# Tuning a minibinder against ribonuclease 3

Ribonuclease 3 is a bacterial enzyme that cuts double-stranded RNA. The site explored here is a mostly helical surface with adjoining loops, mixing nonpolar and charged side chains. Our binder has 64 residues and two helices.

Target sequence: MKGLEENLGYTFKDLSFLEKALTHPSALPPGQGVDFERLEFLGDRVLGLIVATWLFKEFPREKEGDLARRFAGLVRKETLVEVAQSIHLDQAMIMKREKSSSQQKRMDTLLSDGCEALIGALYLEGGLAAAQSFIYRHWDHYFKGNHEPPRDPKSILQEWVQGHRKTHPKYVVIESSGPAHAPQFIVEVRVEGLDPTRGEGSSKRRAEQEAAQRMLNVIVAHD

Starting binder: SKEQRRRLRKAFKRKLKKLIKSHKEVSRVIKKGDPGSEEEIEKILEEVEKSWKEYQKDREEILQ

Structure prediction before any mutation:
Amino acid sequence: MKGLEENLGYTFKDLSFLEKALTHPSALPPGQGVDFERLEFLGDRVLGLIVATWLFKEFPREKEGDLARRFAGLVRKETLVEVAQSIHLDQAMIMKREKSSSQQKRMDTLLSDGCEALIGALYLEGGLAAAQSFIYRHWDHYFKGNHEPPRDPKSILQEWVQGHRKTHPKYVVIESSGPAHAPQFIVEVRVEGLDPTRGEGSSKRRAEQEAAQRMLNVIVAHD
Amino acid sequence: SKEQRRRLRKAFKRKLKKLIKSHKEVSRVIKKGDPGSEEEIEKILEEVEKSWKEYQKDREEILQ
């Protein structure tokens, strides 16, 4: 409980919503667990509202269709499972556990549902602000694209360029600054027929990865 | 109590309906993309917070 509340960034005054969110219907007699399911449904809508408004503010030049594609990726089951695992929700939930490979897919569904139920519980306890704080903390890296090892955006951009018969991407260091123990680089990536994009980071490689990721974001948004 | 649970479920249903409506309104505003959309979205979020405060008050009264 204490470790989970720390990961949530919220301490519940009334634990009833939290306890309901942590008790999956698989641990209850058939036909029970309606409170969990209601929290899950509420959490789905809270997540949707917060992510949609965040995307609108973060990408003010993107059209609705492009925002909808980003939205789908941010709220999909795989993302929810990753967040659930990062907060150790699998250790905190009361649920029926099985070891078969078919039950591993059920575990992902349980974790995804549980993450949404937690968001619902946060919302009911602390309002939109509590839910928003949790979502901003744990979804931030999906917006910035700098969290995922081993999806290398430079490699993905190279593959896209080859598939479209363009010349290889060119990376140019625009700025190198900061003290030796905390350097800052700005890199621009250039691809034939595309507006250049820039990335920054504590190394040339990180700045290049950010620049490539930003270009990929533009490419996906227009596709 | 049984009556308390019934009233709490009704309060929850009202809150859920408001949230669903607010999400649809935000989606509509984003789809239009007109100038002033950010202010309209902030107003919708303020209404969601007002609705949450009303829900909390209802919940406290029911649980007394």

Every structure and binding outcome below is computed, not measured. Each step applies a pair of mutations to the binder's best version so far, the current lead, so a result usually can't be pinned on either one.

## Step 1: What do R9→Y and S37→I do?

R9 is in helix 1 and S37 in helix 2. The starting design has no reliable pose, so their contacts are unknown.

Prediction: The variant comes out behind. It has no dependable placement either, leaving no contacts to explain why.

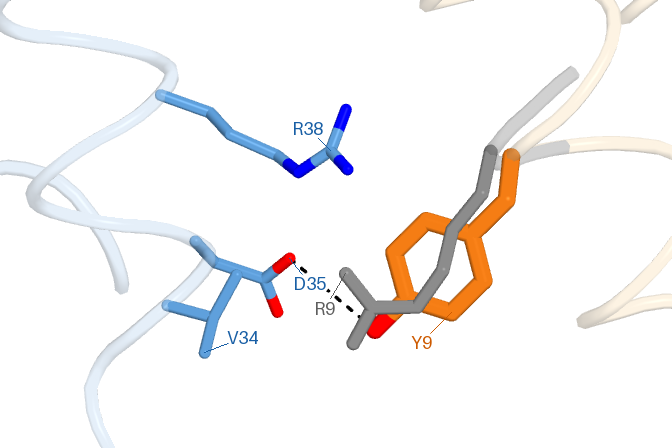
R9→Y near target V34, D35 and R38; close-ups show old side chains gray, new ones orange and target residues blue. Here and below, any dashes link polar atoms that lie close in one sampled model; the text goes by what most predictions agree on, which may be fewer bonds.

## Step 2: How about L16→M and R59→L?

Neither L16 in helix 1 nor R59 in helix 2 has known partners yet.

Prediction: Modelled binding is weaker. The pose stays unresolved, and so does the cause.

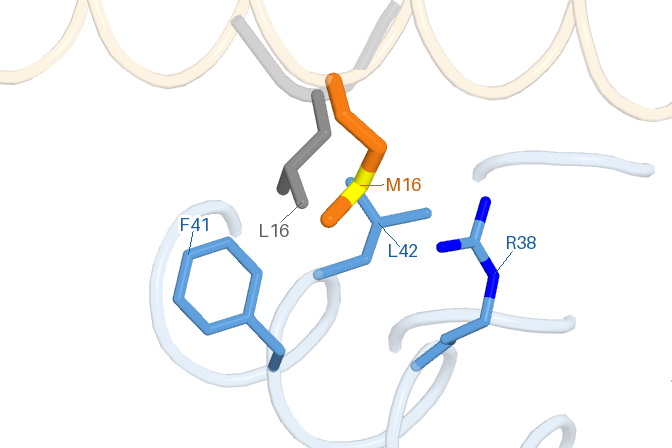
L16→M beside target R38, F41 and L42.

## Step 3: What follows from F12→H and Y55→W?

These aromatic residues, in helices 1 and 2 respectively, also lack assigned contacts.

Prediction: This pair comes out ahead and becomes the current lead. W55 rests against target F17 and L124, while H12 finds no consistent partner. Tryptophan's broad ring plausibly helps anchor the binder on that nonpolar patch.

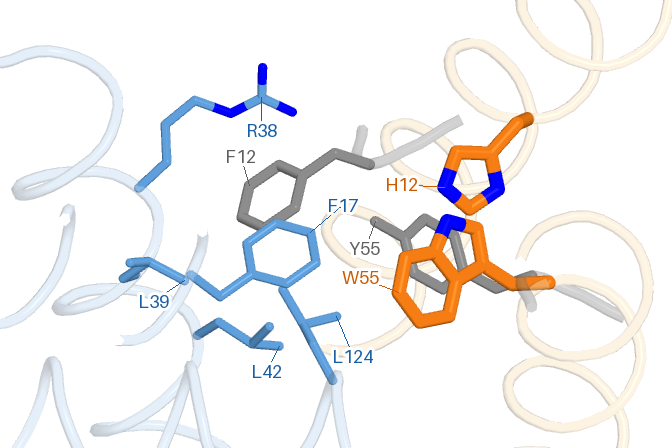
Y55→W and F12→H with target F17, R38, L39, L42 and L124.

## Step 4: Where do L45→R and W52→F take us?

In helix 2, L45 lies against target L49. W52 contacts target Y123, L124, G126 and G127, and hydrogen-bonds to the backbone of Y123 and L124.

Prediction: Computed binding is far weaker, with no reliable pose. Arginine brings charge to a greasy contact and phenylalanine lacks tryptophan's ring NH; either could be responsible.

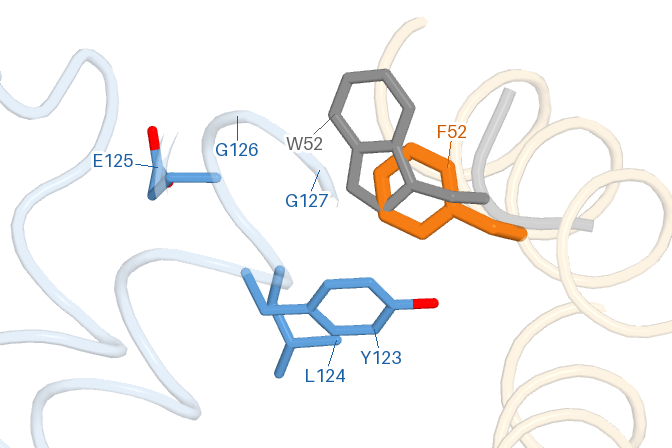
W52→F beside target Y123 through G127.

## Step 5: What happens with H23→N and Q56→K?

H23 in helix 1 contacts target L42, R45 and Y123, hydrogen-bonding to the last. Q56 in helix 2 only grazes target L124 and E125.

Prediction: Far stronger predicted binding makes this the current lead, in a shifted pose. N23 touches target L49 and hydrogen-bonds to the backbone of R45 and L49. K56 bonds to the target backbone at L124 and E125. Together they may fix both helices in place.

Binder K15, L16 and L19 now meet target Y123, F41 and R45, respectively. Binder L16 leaves target L124, K24 leaves F41, and P35 leaves F56.

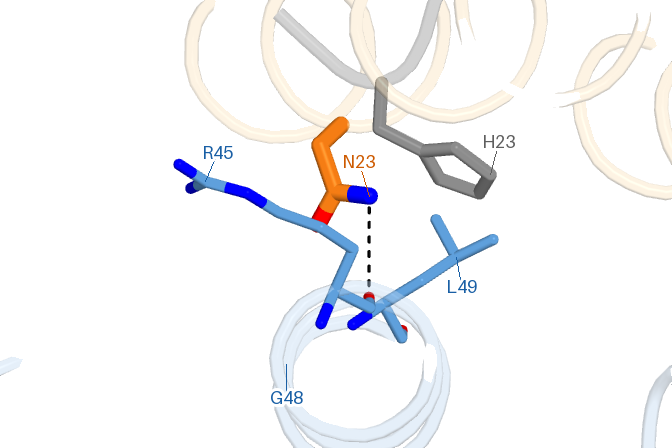
H23→N near target R45, G48 and L49, with the old binder overlaid on the new pose.

## Step 6: How do I20→D and R59→V fare?

I20 in helix 1 leans on target F41. R59 forms a salt bridge with target D14 and lies against F17.

Prediction: The design falls far behind and loses its defined pose. Aspartate probably suits the aromatic neighbor poorly, and valine cannot make the salt bridge.

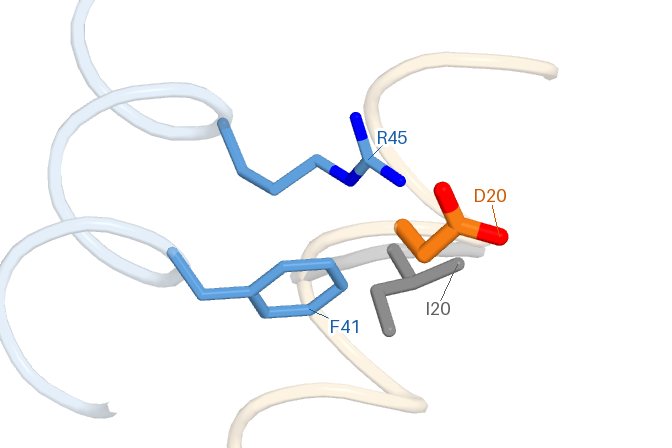
I20→D beside target F41 and R45.

## Step 7: What about S37→R and L45→Q?

S37 touches target F56, while L45 nestles against target L49, T53 and L128.

Prediction: Expected binding is much weaker, and the placement becomes uncertain. Arginine may crowd F56, or glutamine may be too polar for the leucine patch.

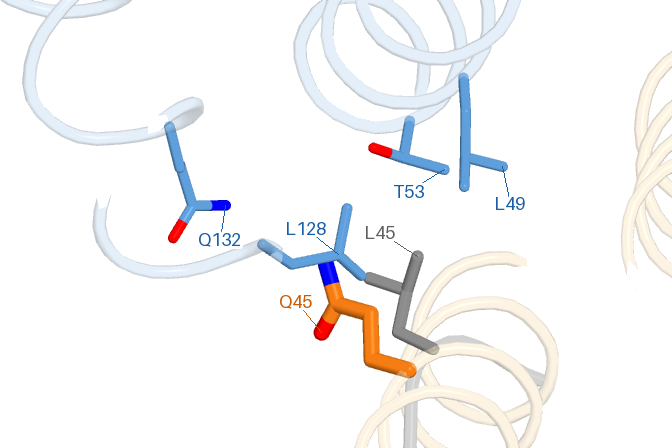
L45→Q with target L49, T53, L128 and Q132, the variant overlaid on the earlier pose.

## Step 8: What comes of E38→P and K56→Q?

E38 in helix 2 brushes target F56 and K57. K56 hydrogen-bonds to the target backbone at L124 and E125.

Prediction: This variant ends up far behind, without a trustworthy pose. Proline could distort the helix, and returning to glutamine may sacrifice the backbone bonds.

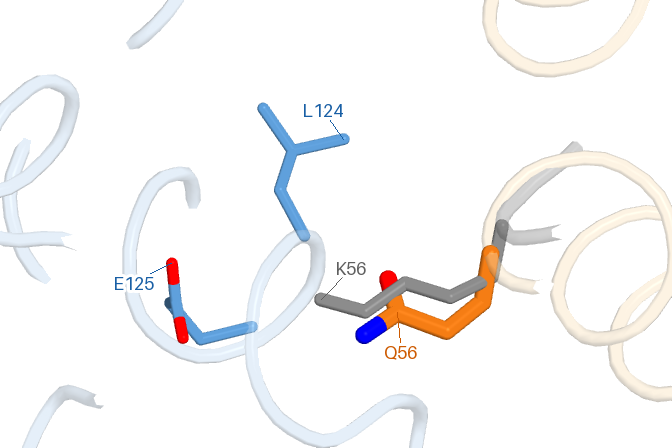
K56→Q beside target L124 and E125.

## Step 9: What do V48→A and K56→R change?

V48 in helix 2 sits against target L49 and L128, and K56 has the same backbone partners as before.

Prediction: Modelled binding is far weaker. R56 keeps the hydrogen bonds, but A48 only skims L128. Lost nonpolar packing is the likelier cause, though arginine may carry its own cost.

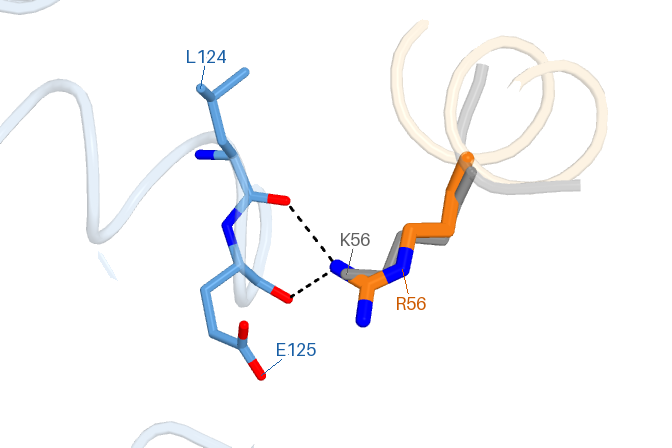
K56→R beside target L124 and E125.

## Step 10: How do K13→D and K15→L play out?

Both lysines are in helix 1. K13 has no regular partner, and K15 lies along target Y123.

Prediction: The pair comes out ahead, giving a new current lead. D13 forms a salt bridge with target R38, and L15 keeps the Y123 contact. Removing positive charge near an arginine and offering leucine to an aromatic ring could both help.

Binder L16 also gains target L42, I20 moves from target F41 to R45, and E49 loses a hydrogen bond to the target's L128 backbone.

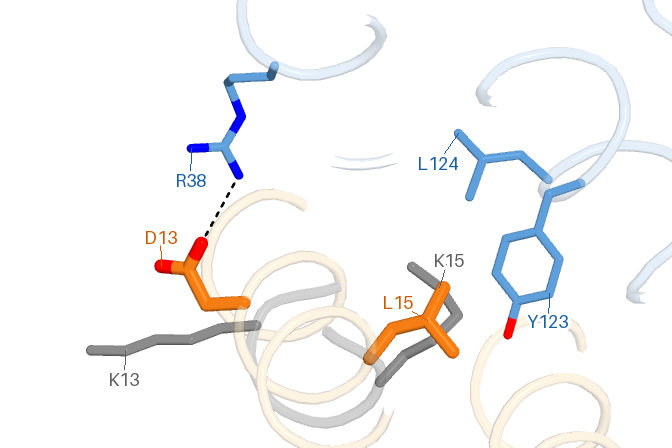
K15→L and K13→D with target R38, Y123 and L124.

## Step 11: What is the effect of L45→M and E49→M?

L45 now contacts target L49 and T53. Binder E49, a helical turn along, has little contact with target G127 and L128.

Prediction: Computed binding is weaker. M45 keeps leucine's partners and both methionines reach L128, so the contacts don't explain the loss.

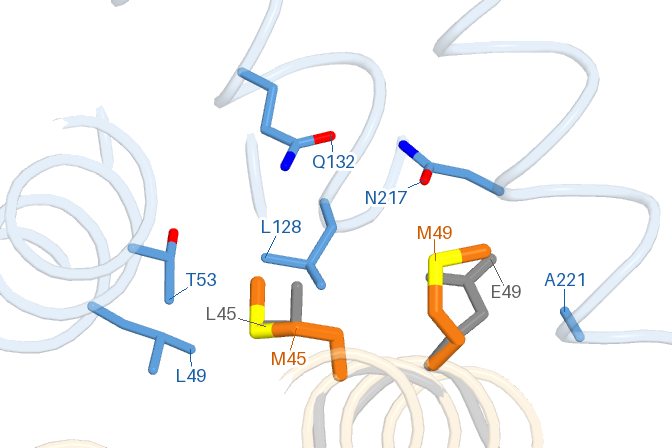
L45→M and E49→M near target L49, T53 and L128, with the old binder overlaid on the new pose.

## Step 12: Where do S22→A and K53→Q land?

S22 in helix 1 grazes target L49. K53 in helix 2 has no lasting target contact.

Prediction: The variant draws about level, and the current lead stays. A22 settles against L49 while Q53 remains unengaged, suggesting that neither change matters much.

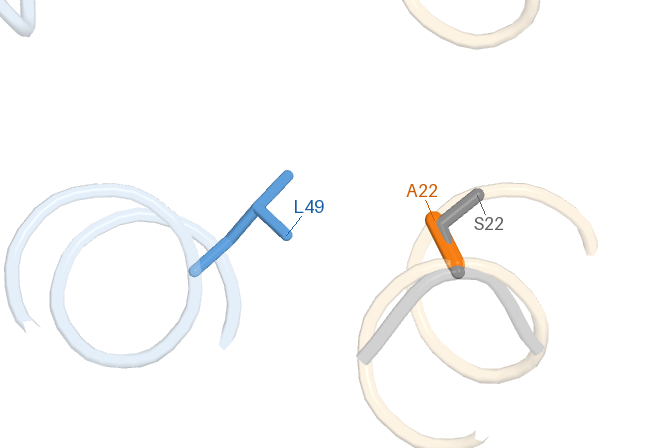
S22→A beside target L49.

## Step 13: How do L16→F and I30→L compare?

In helix 1, L16 contacts target F41 and L42, and I30 contacts target A52 and F56.

Prediction: This design comes out behind. F16 trades F41 for R38, L30 keeps the same partners, and binder I20 picks up F41. Altered side-chain shapes may fit less well, but the contacts offer no clear cause.

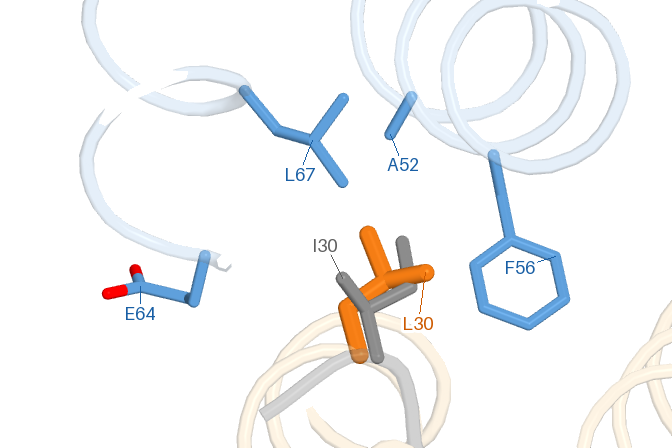
I30→L with target A52, F56, E64 and L67.

## Step 14: What results from R9→D and L16→A?

R9 sits near the like charge of target R38, and L16 covers target F41 and L42.

Prediction: Expected binding is essentially unchanged, so neither mutation is kept. D9 meets R38 with a salt bridge and a backbone hydrogen bond. A16 hardly reaches its neighbors, and binder I20 swings from target R45 to F41. Better charge pairing may offset poorer packing.

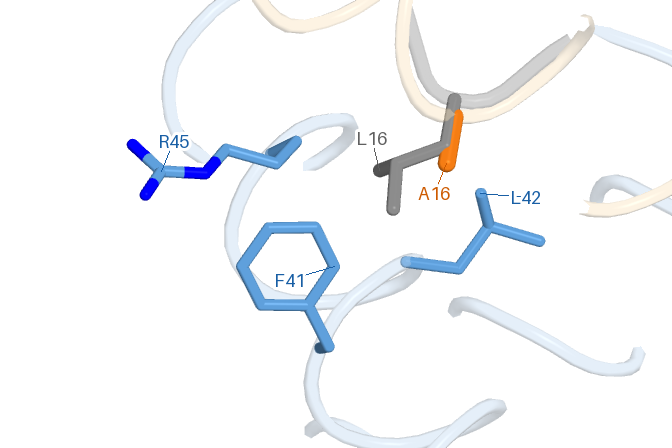
L16→A with target F41, L42 and R45.

## Step 15: What do L19→Y and W52→N bring?

L19 in helix 1 fits against target L42, V46 and Y123. W52 lies on target Y123, G126 and G127 and retains its backbone bonds.

Prediction: The design drops far behind, with no settled pose. Tyrosine may be too bulky for leucine's niche, and asparagine cannot replace tryptophan's broad surface.

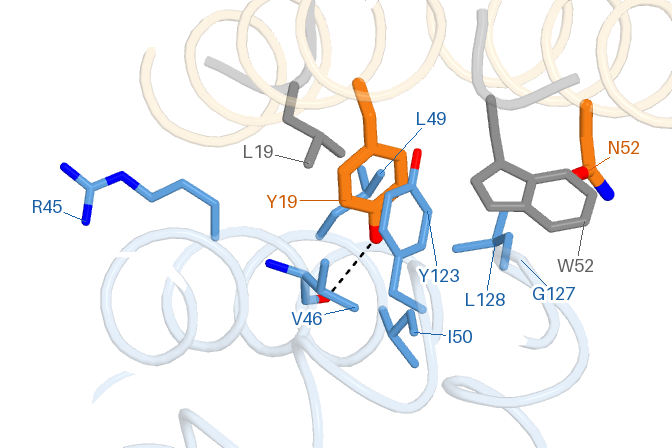
L19→Y and W52→N with target residues including V46, L49, Y123 and G127.

## Step 16: What happens with H12→Q and V48→W?

H12 now rests on target R38 and L42, and V48 on target L49 and L128.

Prediction: Modelled binding is far weaker. Q12 makes only glancing contacts. W48 adds target V46 and Y123, but binder I20, N23 and L45 lose packing against target R45, L49 and T53, respectively. Despite new polar contacts elsewhere, the large ring may be wedging the surfaces apart.

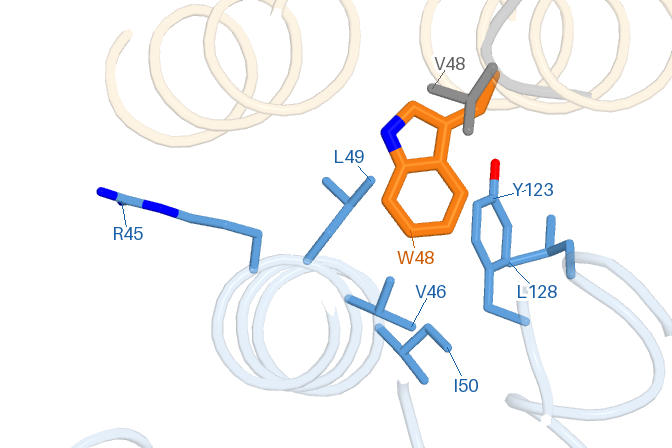
V48→W among target R45, V46, L49, I50, Y123 and L128.

## Step 17: How about W55→H and R59→Q?

W55 spans target F17 and L124. R59 touches F17 and pairs with target D14.

Prediction: The variant comes out behind. H55 barely reaches L124, Q59 just brushes F17, and the D14 salt bridge disappears. Binder L15 also leaves target Y123. New contacts from binder R9 and H12 apparently don't compensate.

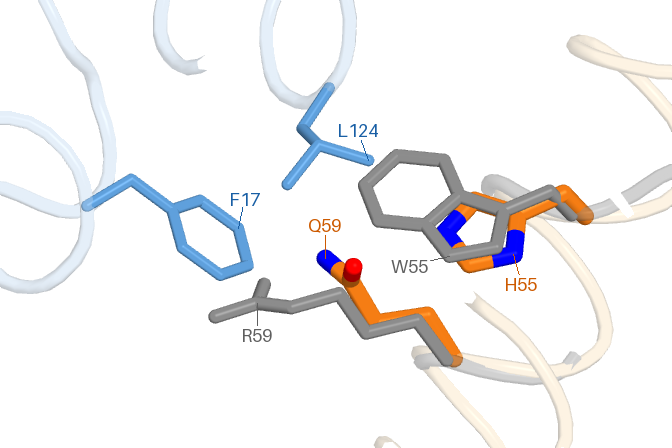
R59→Q and W55→H near target F17 and L124, with the old binder overlaid on the new pose.

## Step 18: What follows from N23→S and L45→N?

N23 touches target L49 and bonds to the backbone of R45 and L49. L45 presses against target L49 and T53.

Prediction: Computed binding is much weaker. S23 loses the backbone bonds, probably for lack of reach. N45 hydrogen-bonds to T53 but gives up the nonpolar packing, and binder V26 loses T53 too.

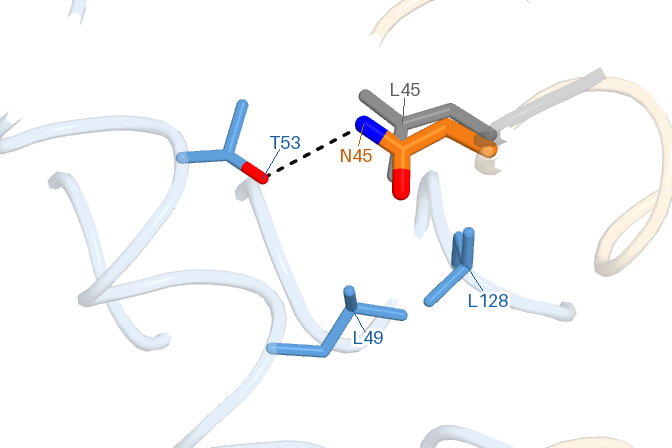
L45→N with target L49, T53 and L128.

## What does this target want?

The overall best is the design from step 10, carrying F12→H, K13→D, K15→L, H23→N, Y55→W and Q56→K. It has a confidently modelled interface and far stronger predicted binding than the start.

Final binder: SKEQRRRLRKAHDRLLKKLIKSNKEVSRVIKKGDPGSEEEIEKILEEVEKSWKEWKKDREEILQ

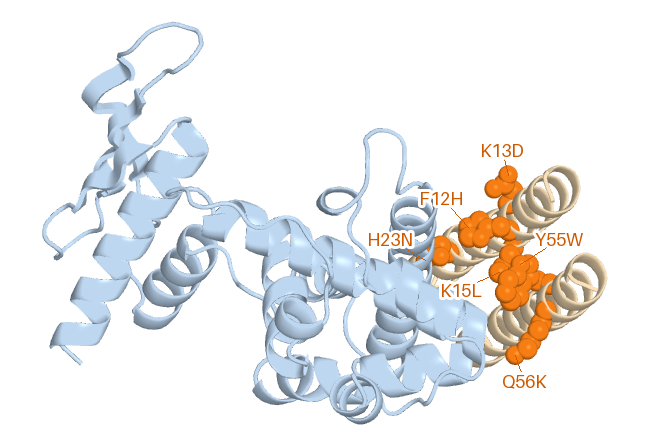
The final complex, with the target pale blue, the binder pale orange and side chains changed from the start as orange spheres.

Because mutations came in pairs, these preferences are inferences. The predictions favor a nonpolar core of binder L19, L45 and V48 over target L42, V46, L49 and L128, extended by I30 and I41 at target F56. Tryptophans at binder positions 52 and 55 cover the target's Y123–G127 stretch and F17.

The favored polar residues have specific partners. Binder N23 reaches the target backbone at R45 and L49. K56 arrives with backbone bonds to target L124 and E125, though these are not evident in the final model. Binder D13, E42 and R59 pair with target R38, K57 and D14, respectively.

The predictions argue against polar residues at binder position 45, much smaller or larger ones at 48, and shrinking either tryptophan. They also discourage adding bulk merely to gain contacts: variants that touch more of this target can still come out behind.